A leucine exposed on a helix, with acidic side chains on either side, marks the middle of this site on a gamma-glutamylcyclotransferase AIG2-like domain-containing protein from Tumebacillus.

Target: MAYFFAYGVSTDPERMQQEMGGYKSYQKAVLPDHACTFTYNPDYDGGATTLVQSQGDEALGVIYEIEESQLALFAEVDAEYALHKMQVQAGGELIEAYVLLPIEEETLTLPVSNYLERVRKGLMVHHAVEDVERYLQAGLARVTSSDRH

Starting minibinder, 93 residues: SEEEDEEEFRKIIKLLIKFIVDDLDIDFDLDNEEELEELIDQVEKLLYLLFEIKKESDDDDDSYFKVFNPDYIRFLMTKLIRRFLREQRRRKQ

Modelled complex:
């Protein structure tokens, strides 16, 4: 068994079930010292959630308990992403979990509205509405502010 | 024979690729035999990985992870096909 931290559309347990092979259990979690932004992903023809290091910020997500064989499939089908081991906070504990992060830095890009709604829906399964809205607004602002000085 | 079974398996893979490409209106030239054979090789590798995972987990009735879920397999193949097309476009530039 392994832990997998999701921070995008796979935060929705229905999509995790349908697209990632499912899970044994899941739990609300955050990745310390990281913040949300959005970088181009051709699968969505727009910005997809990406994490950047940001001291004092938290990336909102979920930890899934999964079979280790699922990680091999993630690596095979998502070659643009790499698995990283990170310390994720859940239930007052730090838990070592795998996180899929893009191998290459992509251009900051706004997500299309359908994608953003899917991320919002997934995050709201686990986190309070007010926290999710603030989090996503900050992430969007990081894209728009980078177009300026 | 083992050769006939392998050839039949690759024919099945080819039909699955054609079905997905057609159903999702994916921009892939199915008459480009060289690219199609290369894609078949990649799909075959994925399916052999699924078979290997199934062998190792087959005696666990409580497993939530059903490797041979048709919807899951279709999703994995679709992702692989789209990745393959992106790689081919990159090579042609």
């Amino acid at each position: 068994m392994a832990y997998f931290f999701a921070y995008g559309v796979s935060t929705d347990p229905e999509r995790m079930q349908q697209e990632m092979g499912g899970y044994k259990s899941y739990q609300k979690a955050v990745l310390p010292d990281h913040a949300c932004t959005f970088t181009y992903n051709p699968d969505y023809d727009g910005g997809a959630t990406t994490l950047v290091q940001s001291q004092g910020d938290e990336a909102l997500g979920v930890i899934y308990e999964i079979e280790e064989s699922q990680l091999a499939l993630f690596a095979e089908v998502d070659a643009e992403y790499a698995l990283h081991k990170m310390q994720v906070q859940a239930g007052g504990e730090l838990i070592e979990a795998y996180v899929l992060l893009p191998i290459e830095e992509e251009t900051l890009t706004l997500p299309v509205s359908n994608y953003l709604e899917r991320v919002r829906k997934g995050l709201m399964v686990h986190h309070a509405v007010e926290d999710v809205e603030r989090y996503l607004q900050a992430g969007l602002a990081r894209v728009t502010s980078s177009d300026r000085h | 024979s083992e050769e006939e079974d392998e050839e039949e398996f690759r024919k099945i893979i080819k039909l699955l690729i054609k079905f997905i490409v057609d159903d999702l209106d994916i921009d892939f030239d199915l008459d480009n035999e060289e690219e199609l054979e290369e894609l078949i090789d990649q799909v075959e590798k994925l399916l052999y990985l699924l078979f290997e995972i199934k062998k190792e987990s087959d005696d666990d009735d409580d497993s939530y992870f059903k490797v041979f879920n048709p919807d899951y397999i279709r999703f994995l193949m679709t992702k692989l096909i789209r990745r393959f097309l992106r790689e081919q476009r990159r090579r042609k530039q």

All structures and binding effects here are computed, not measured. The leucine is target Leu73, initially covered by the binder's helix 2, with help from the following loop and helix 3. Each candidate carries one or more swaps in the baseline, the best binder so far.

What does I53F/D62E/R83V do? Binder Ile53 in helix 2 touches target Ser69 and Leu73, loop Asp62 has no steady partner, and Arg83 in helix 3 meets target Ala79 and hydrogen-bonds to the Glu76 backbone.

Result: Computed binding goes up, and this becomes the baseline. Phe53 spans target Gly21, Glu67, Gln70 and Leu73, Val83 lies against Asp78, Ala79 and Glu80, and Glu62 stays free. The ring may cover the site more fully, but no swap can be credited alone.

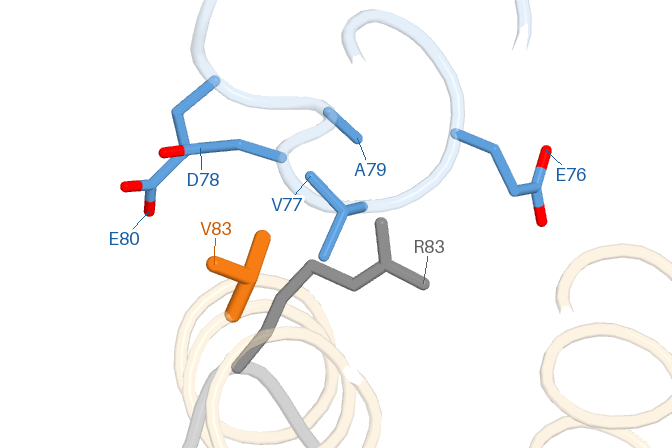
R83V beside target Glu76 to Glu80, with the old side chain gray, the new one orange and target residues blue. These views use one predicted model apiece and draw its polar contacts as dashes; the discussion ignores those that don't recur across predictions.

How does Q42K fare, where the helix 2 glutamine only grazes target Glu76?

Result: It scores above the baseline and is kept. Lys42 also just brushes Glu76, while the binder's loop gains backbone hydrogen bonds to target Gly21 and Tyr23. Longer-range attraction to this acidic surface is a plausible reason.

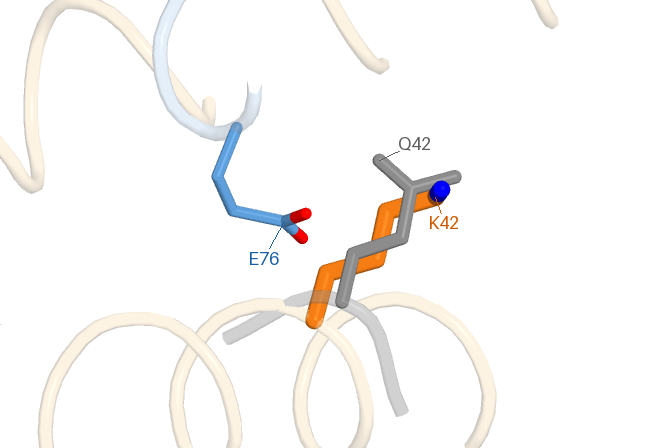
Q42K near target Glu76.

Phe75 in binder helix 3 rests on target Glu19. What follows from F75W?

Result: Predicted binding is reduced, so the swap is dropped. Trp75 still reaches only Glu19, and the binder's loop loses contacts with target Gln17, Tyr23 and Lys24. The larger ring may disturb the fit nearby.

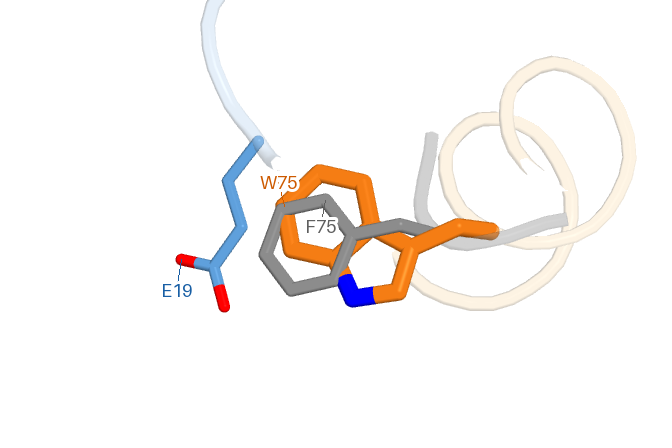
F75W beside target Glu19.

What about K45E/F65L/L80M? Binder Lys45 in helix 2 forms a salt bridge with target Glu76, which Leu80 in helix 3 also touches. Loop Phe65 nestles among target Gly22 to Lys24, Ile66, Glu67 and Gln70.

Result: The candidate scores far below the baseline and is discarded. Met80 keeps its contact, but Glu45 faces a like charge in Glu76, and Leu65 has no steady partner. Repulsion and lost aromatic packing could both contribute.

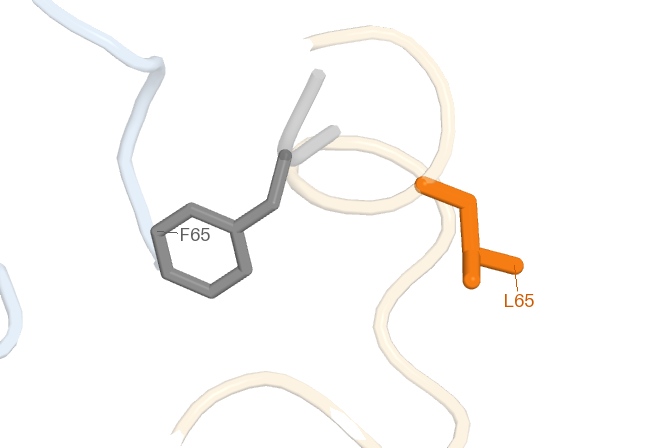
F65L, with the old binder laid onto the new pose and no target residue close enough to draw.

Does L76Q matter, given that this helix 3 leucine leans on target Val77?

Result: Predicted binding is about unchanged, and leucine stays. Gln76 still touches Val77 and adds a hydrogen bond to the target's Glu19 backbone. Losses elsewhere, including binder Tyr72's bond to target Gly21, may offset it.

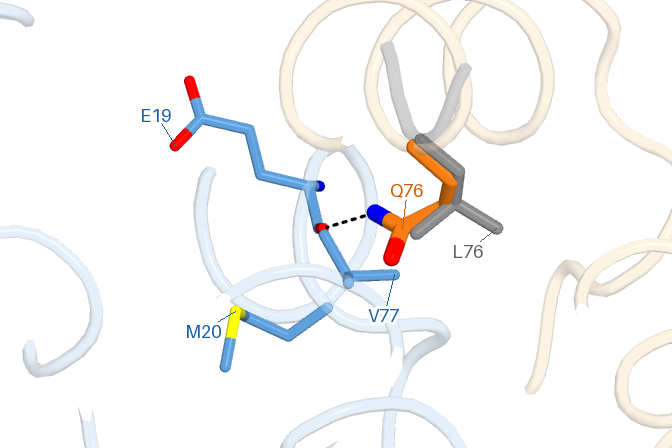
L76Q with target Glu19, Met20 and Val77.

Binder loop residue Lys66 touches target Gln17 and Gln18 and shares a backbone hydrogen bond with Gly21. What does K66D bring?

Result: The swap is expected to enhance affinity and joins the baseline. Asp66 has no steady target contact, while binder Tyr64 settles against target Lys24 and loses its bond to Gln17. These contacts do not readily explain the gain.

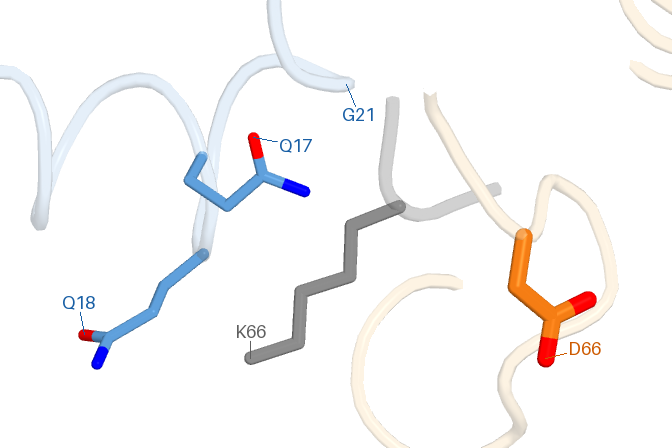
K66D with target Gln17, Gln18 and Gly21.

What happens with S63N, at a loop serine that now has no lasting target contact?

Result: Computed binding goes down sharply, so serine remains. Asn63 lies against target Tyr23, bonding backbone to backbone, but binder Asp60 loses its salt bridge to target Lys24, and binder Glu56 its bond to the Ser69 backbone. The loop seems to rearrange at its neighbours' expense.

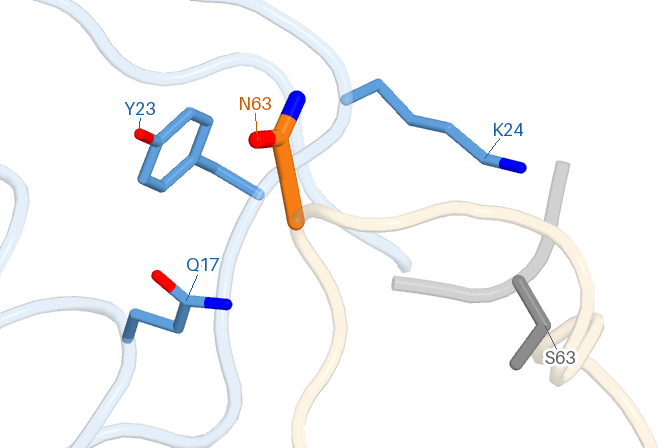
S63N near target Gln17, Tyr23 and Lys24, with the old binder laid onto the new pose.

Lys79 in binder helix 3 lies along target Val77 and Asp78, forming salt bridges with Asp43 and Asp78. How does K79F compare?

Result: It is inferior by the score and is set aside. Phe79 touches the same residues but cannot form salt bridges, suggesting that these aspartates favor a positive charge over a nonpolar ring.

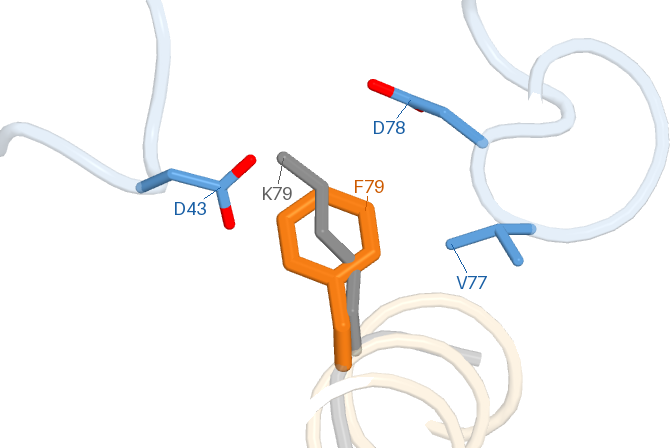
K79F among target Asp43, Val77 and Asp78.

What is the effect of E87Q, at a helix 3 glutamate without a steady target partner?

Result: The candidate scores about level with the baseline, which stands. Gln87 skims target Ala79 and Glu80, and binder Arg90 gains a salt bridge to target Glu106. These contacts may be too peripheral to matter.

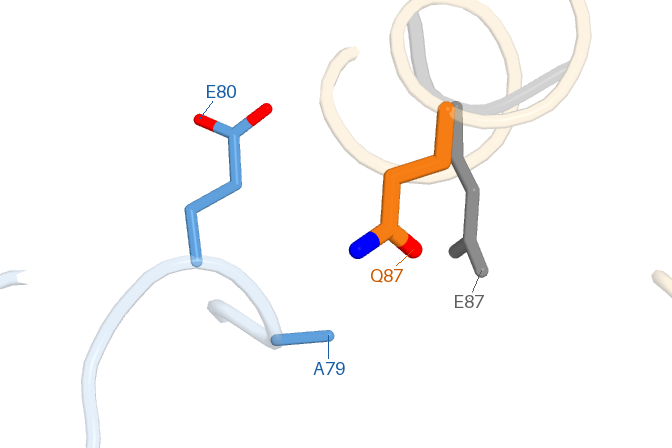
E87Q near target Ala79 and Glu80.

And K45R/S63N/E87Q together? Binder Lys45 pairs with target Glu76, while Ser63 and Glu87 have no regular partners.

Result: The combination is expected to reduce affinity and is not kept. Arg45 preserves the salt bridge, Asn63 reaches target Gln17 and Tyr23, and Gln87 again makes only glancing contact. S63N is the likeliest cause, given its result alone.

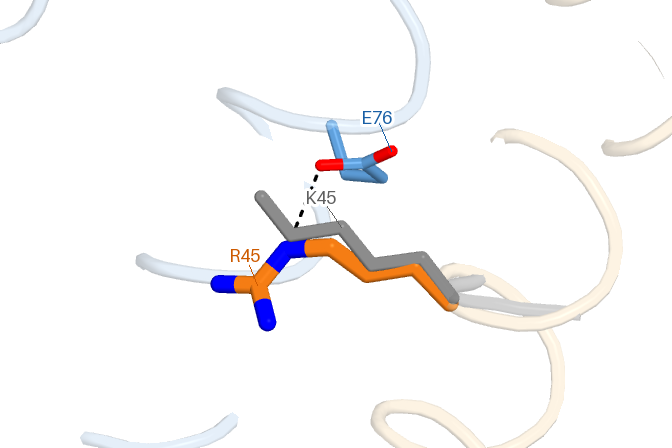
K45R beside target Glu76.

Where does E56Y/Y64V/V83K land? Glu56 in binder helix 2 hydrogen-bonds to target Ser69, close to Glu67 and Glu68. Binder Tyr64 touches target Lys24, and Val83 meets target Asp78 and Glu80.

Result: Predicted binding is greatly reduced, and the baseline holds. Tyr56 touches Glu67 but loses the Ser69 bonds, Val64 shifts to target Gln17 and Tyr23, and Lys83 bonds to the Glu76 backbone as the original arginine did. Losing the Ser69 bonds may matter, though the swaps cannot be separated.

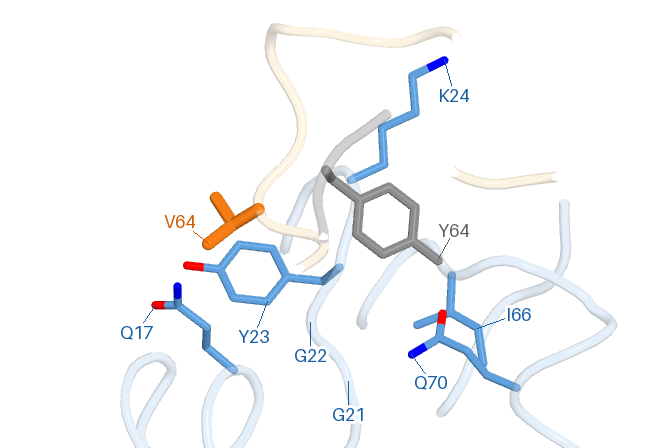
Y64V with target Gln17, Gly21 to Lys24, Ile66 and Gln70.

What does K45R do alone, replacing the lysine paired with target Glu76?

Result: Computed binding stays about the same, and lysine is retained. Arg45 makes the same salt bridge, so either long, positive side chain appears to serve.

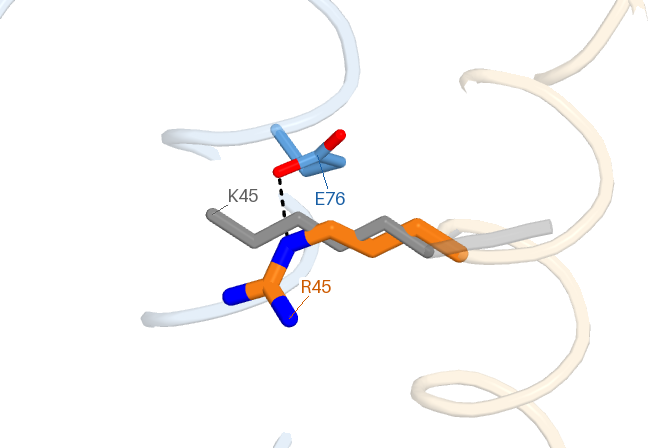
K45R facing target Glu76.

Binder loop residue Asp60 forms a salt bridge with target Lys24 but sits near the like charge of Glu67. How does D60Y turn out?

Result: It scores below the baseline and is dropped. Tyr60 rests against both residues, with neither the attraction nor the repulsion. Its bulk may suit this part of the loop poorly.

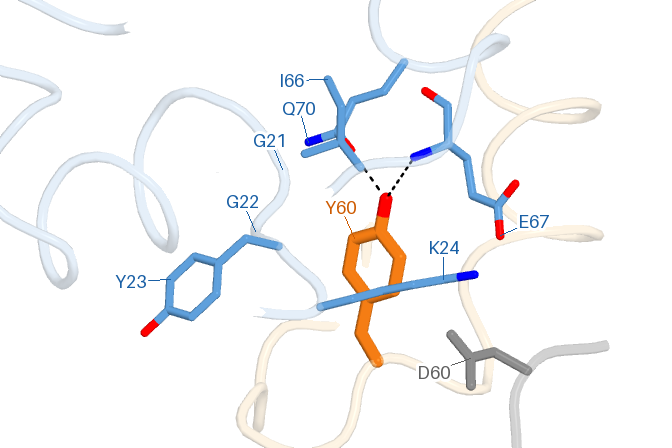
D60Y near target Gly21 to Lys24, Ile66, Glu67 and Gln70, with the old binder laid onto the new pose.

What comes of K45R/F53H/E56M? Binder Lys45 pairs with target Glu76, Phe53 covers target Gly21, Glu67, Gln70 and Leu73, and Glu56 bonds to target Ser69.

Result: This candidate is far inferior by the score and goes no further. Arg45 keeps its bridge, His53 leaves Leu73 to hydrogen-bond with Glu67 and Ser69, and Met56 loses steady contact. Since K45R alone is neutral, the cost probably lies at 53, 56 or both.

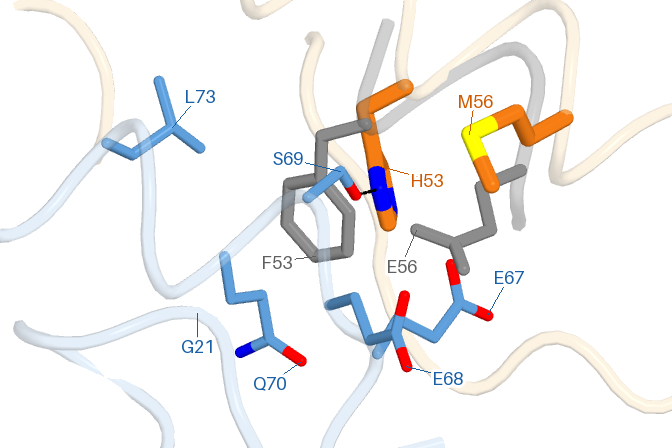
F53H/E56M with target Gly21, Glu67 to Gln70 and Leu73.

How about L49M/Y64F/F75L? Leu49 in binder helix 2 touches target Ala72, Leu73 and Glu76, while binder Tyr64 and Phe75 meet target Lys24 and Glu19, respectively.

Result: Predicted binding is essentially unchanged, and none is adopted. Met49 and Leu75 keep the same partners, while Phe64 spreads over target Gly22 to Lys24 and Glu67, its backbone bonding to Gln17. These positions seem to tolerate similar nonpolar side chains.

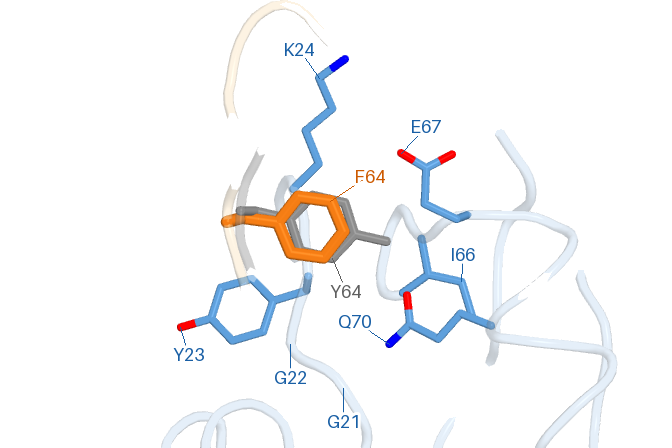
Y64F with target Gly21 to Lys24, Ile66, Glu67 and Gln70.

Binder Glu56 sits near acidic target Glu67 and Glu68 while bonding to Ser69's side chain and backbone. What does E56H change?

Result: Computed binding goes down, so glutamate stays. His56 only brushes Glu67 and Ser69. The hydrogen bonds appear to be worth more than relief from like charges.

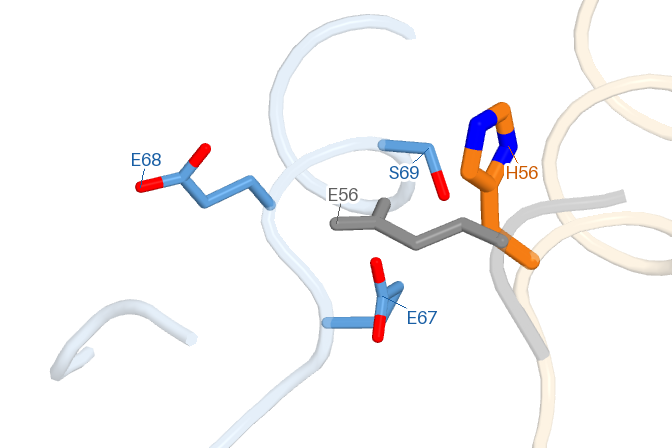
E56H beside target Glu67, Glu68 and Ser69.

How does D23E/K45R/D60S compare? Asp23 in binder helix 1 has no steady target contact, while Lys45 and Asp60 pair with target Glu76 and Lys24, respectively.

Result: It scores roughly even, leaving the baseline in place. Arg45 holds its bridge, and neither Glu23 nor Ser60 engages the target. The Lys24 salt bridge thus looks dispensable, which points to bulk as the trouble with D60Y.

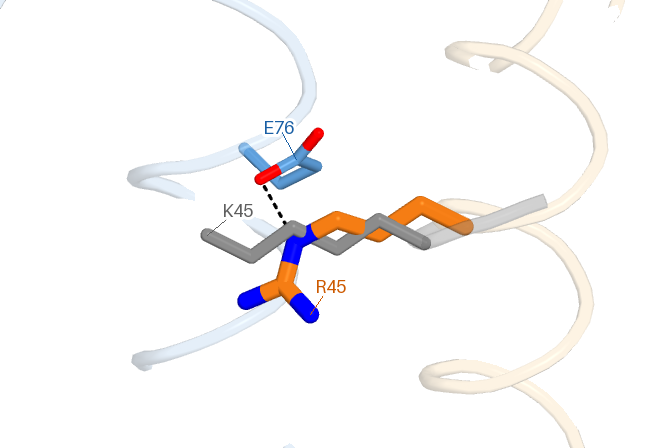
K45R next to target Glu76.

The best design overall carries Q42K/I53F/D62E/K66D/R83V. It scores far above the start, and its interface is predicted with confidence.

Final sequence: SEEEDEEEFRKIIKLLIKFIVDDLDIDFDLDNEEELEELIDKVEKLLYLLFEFKKESDDDDESYFDVFNPDYIRFLMTKLIRVFLREQRRRKQ

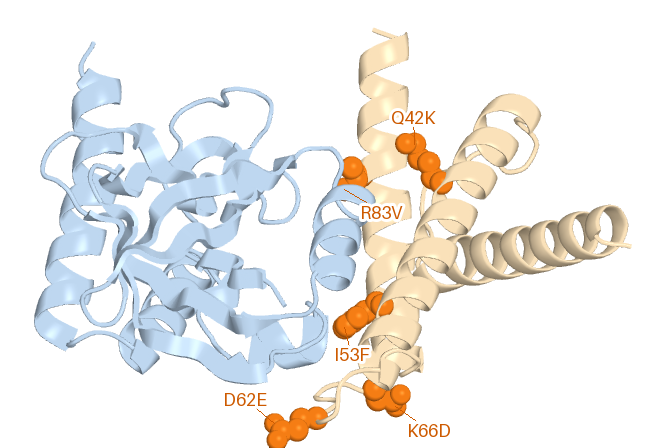
The final complex, with the target pale blue, the binder pale orange and side chains that differ from the start as orange spheres.

The predictions favor a nonpolar core: binder Leu46, Leu49, Leu50 and Phe53 around target Leu73, and binder Leu76 and Leu80 on target Val77, though glutamine is tolerated at 76. Binder Tyr72 and Phe75 cover the region of target Glu19, and Val83 lies by target Asp78 and Glu80.

Around that core they favor positive charges facing the target's acids: lysine or arginine at binder 45 for Glu76, lysine at nearby 42, and lysine at 79 for Asp43 and Asp78. Binder Arg86 and Arg90, never swapped, pair with target Glu80. Yet acids have a place too, with glutamate preferred at binder 56, where it bonds to target Ser69, and aspartate over lysine at 66.

The predictions argue against tryptophan at binder 75, phenylalanine at 79, histidine at 56, tyrosine at 60 and especially asparagine at 63. Glutamate at 45 and removal of Phe53 or Phe65 are also suspect, though seen only in combinations.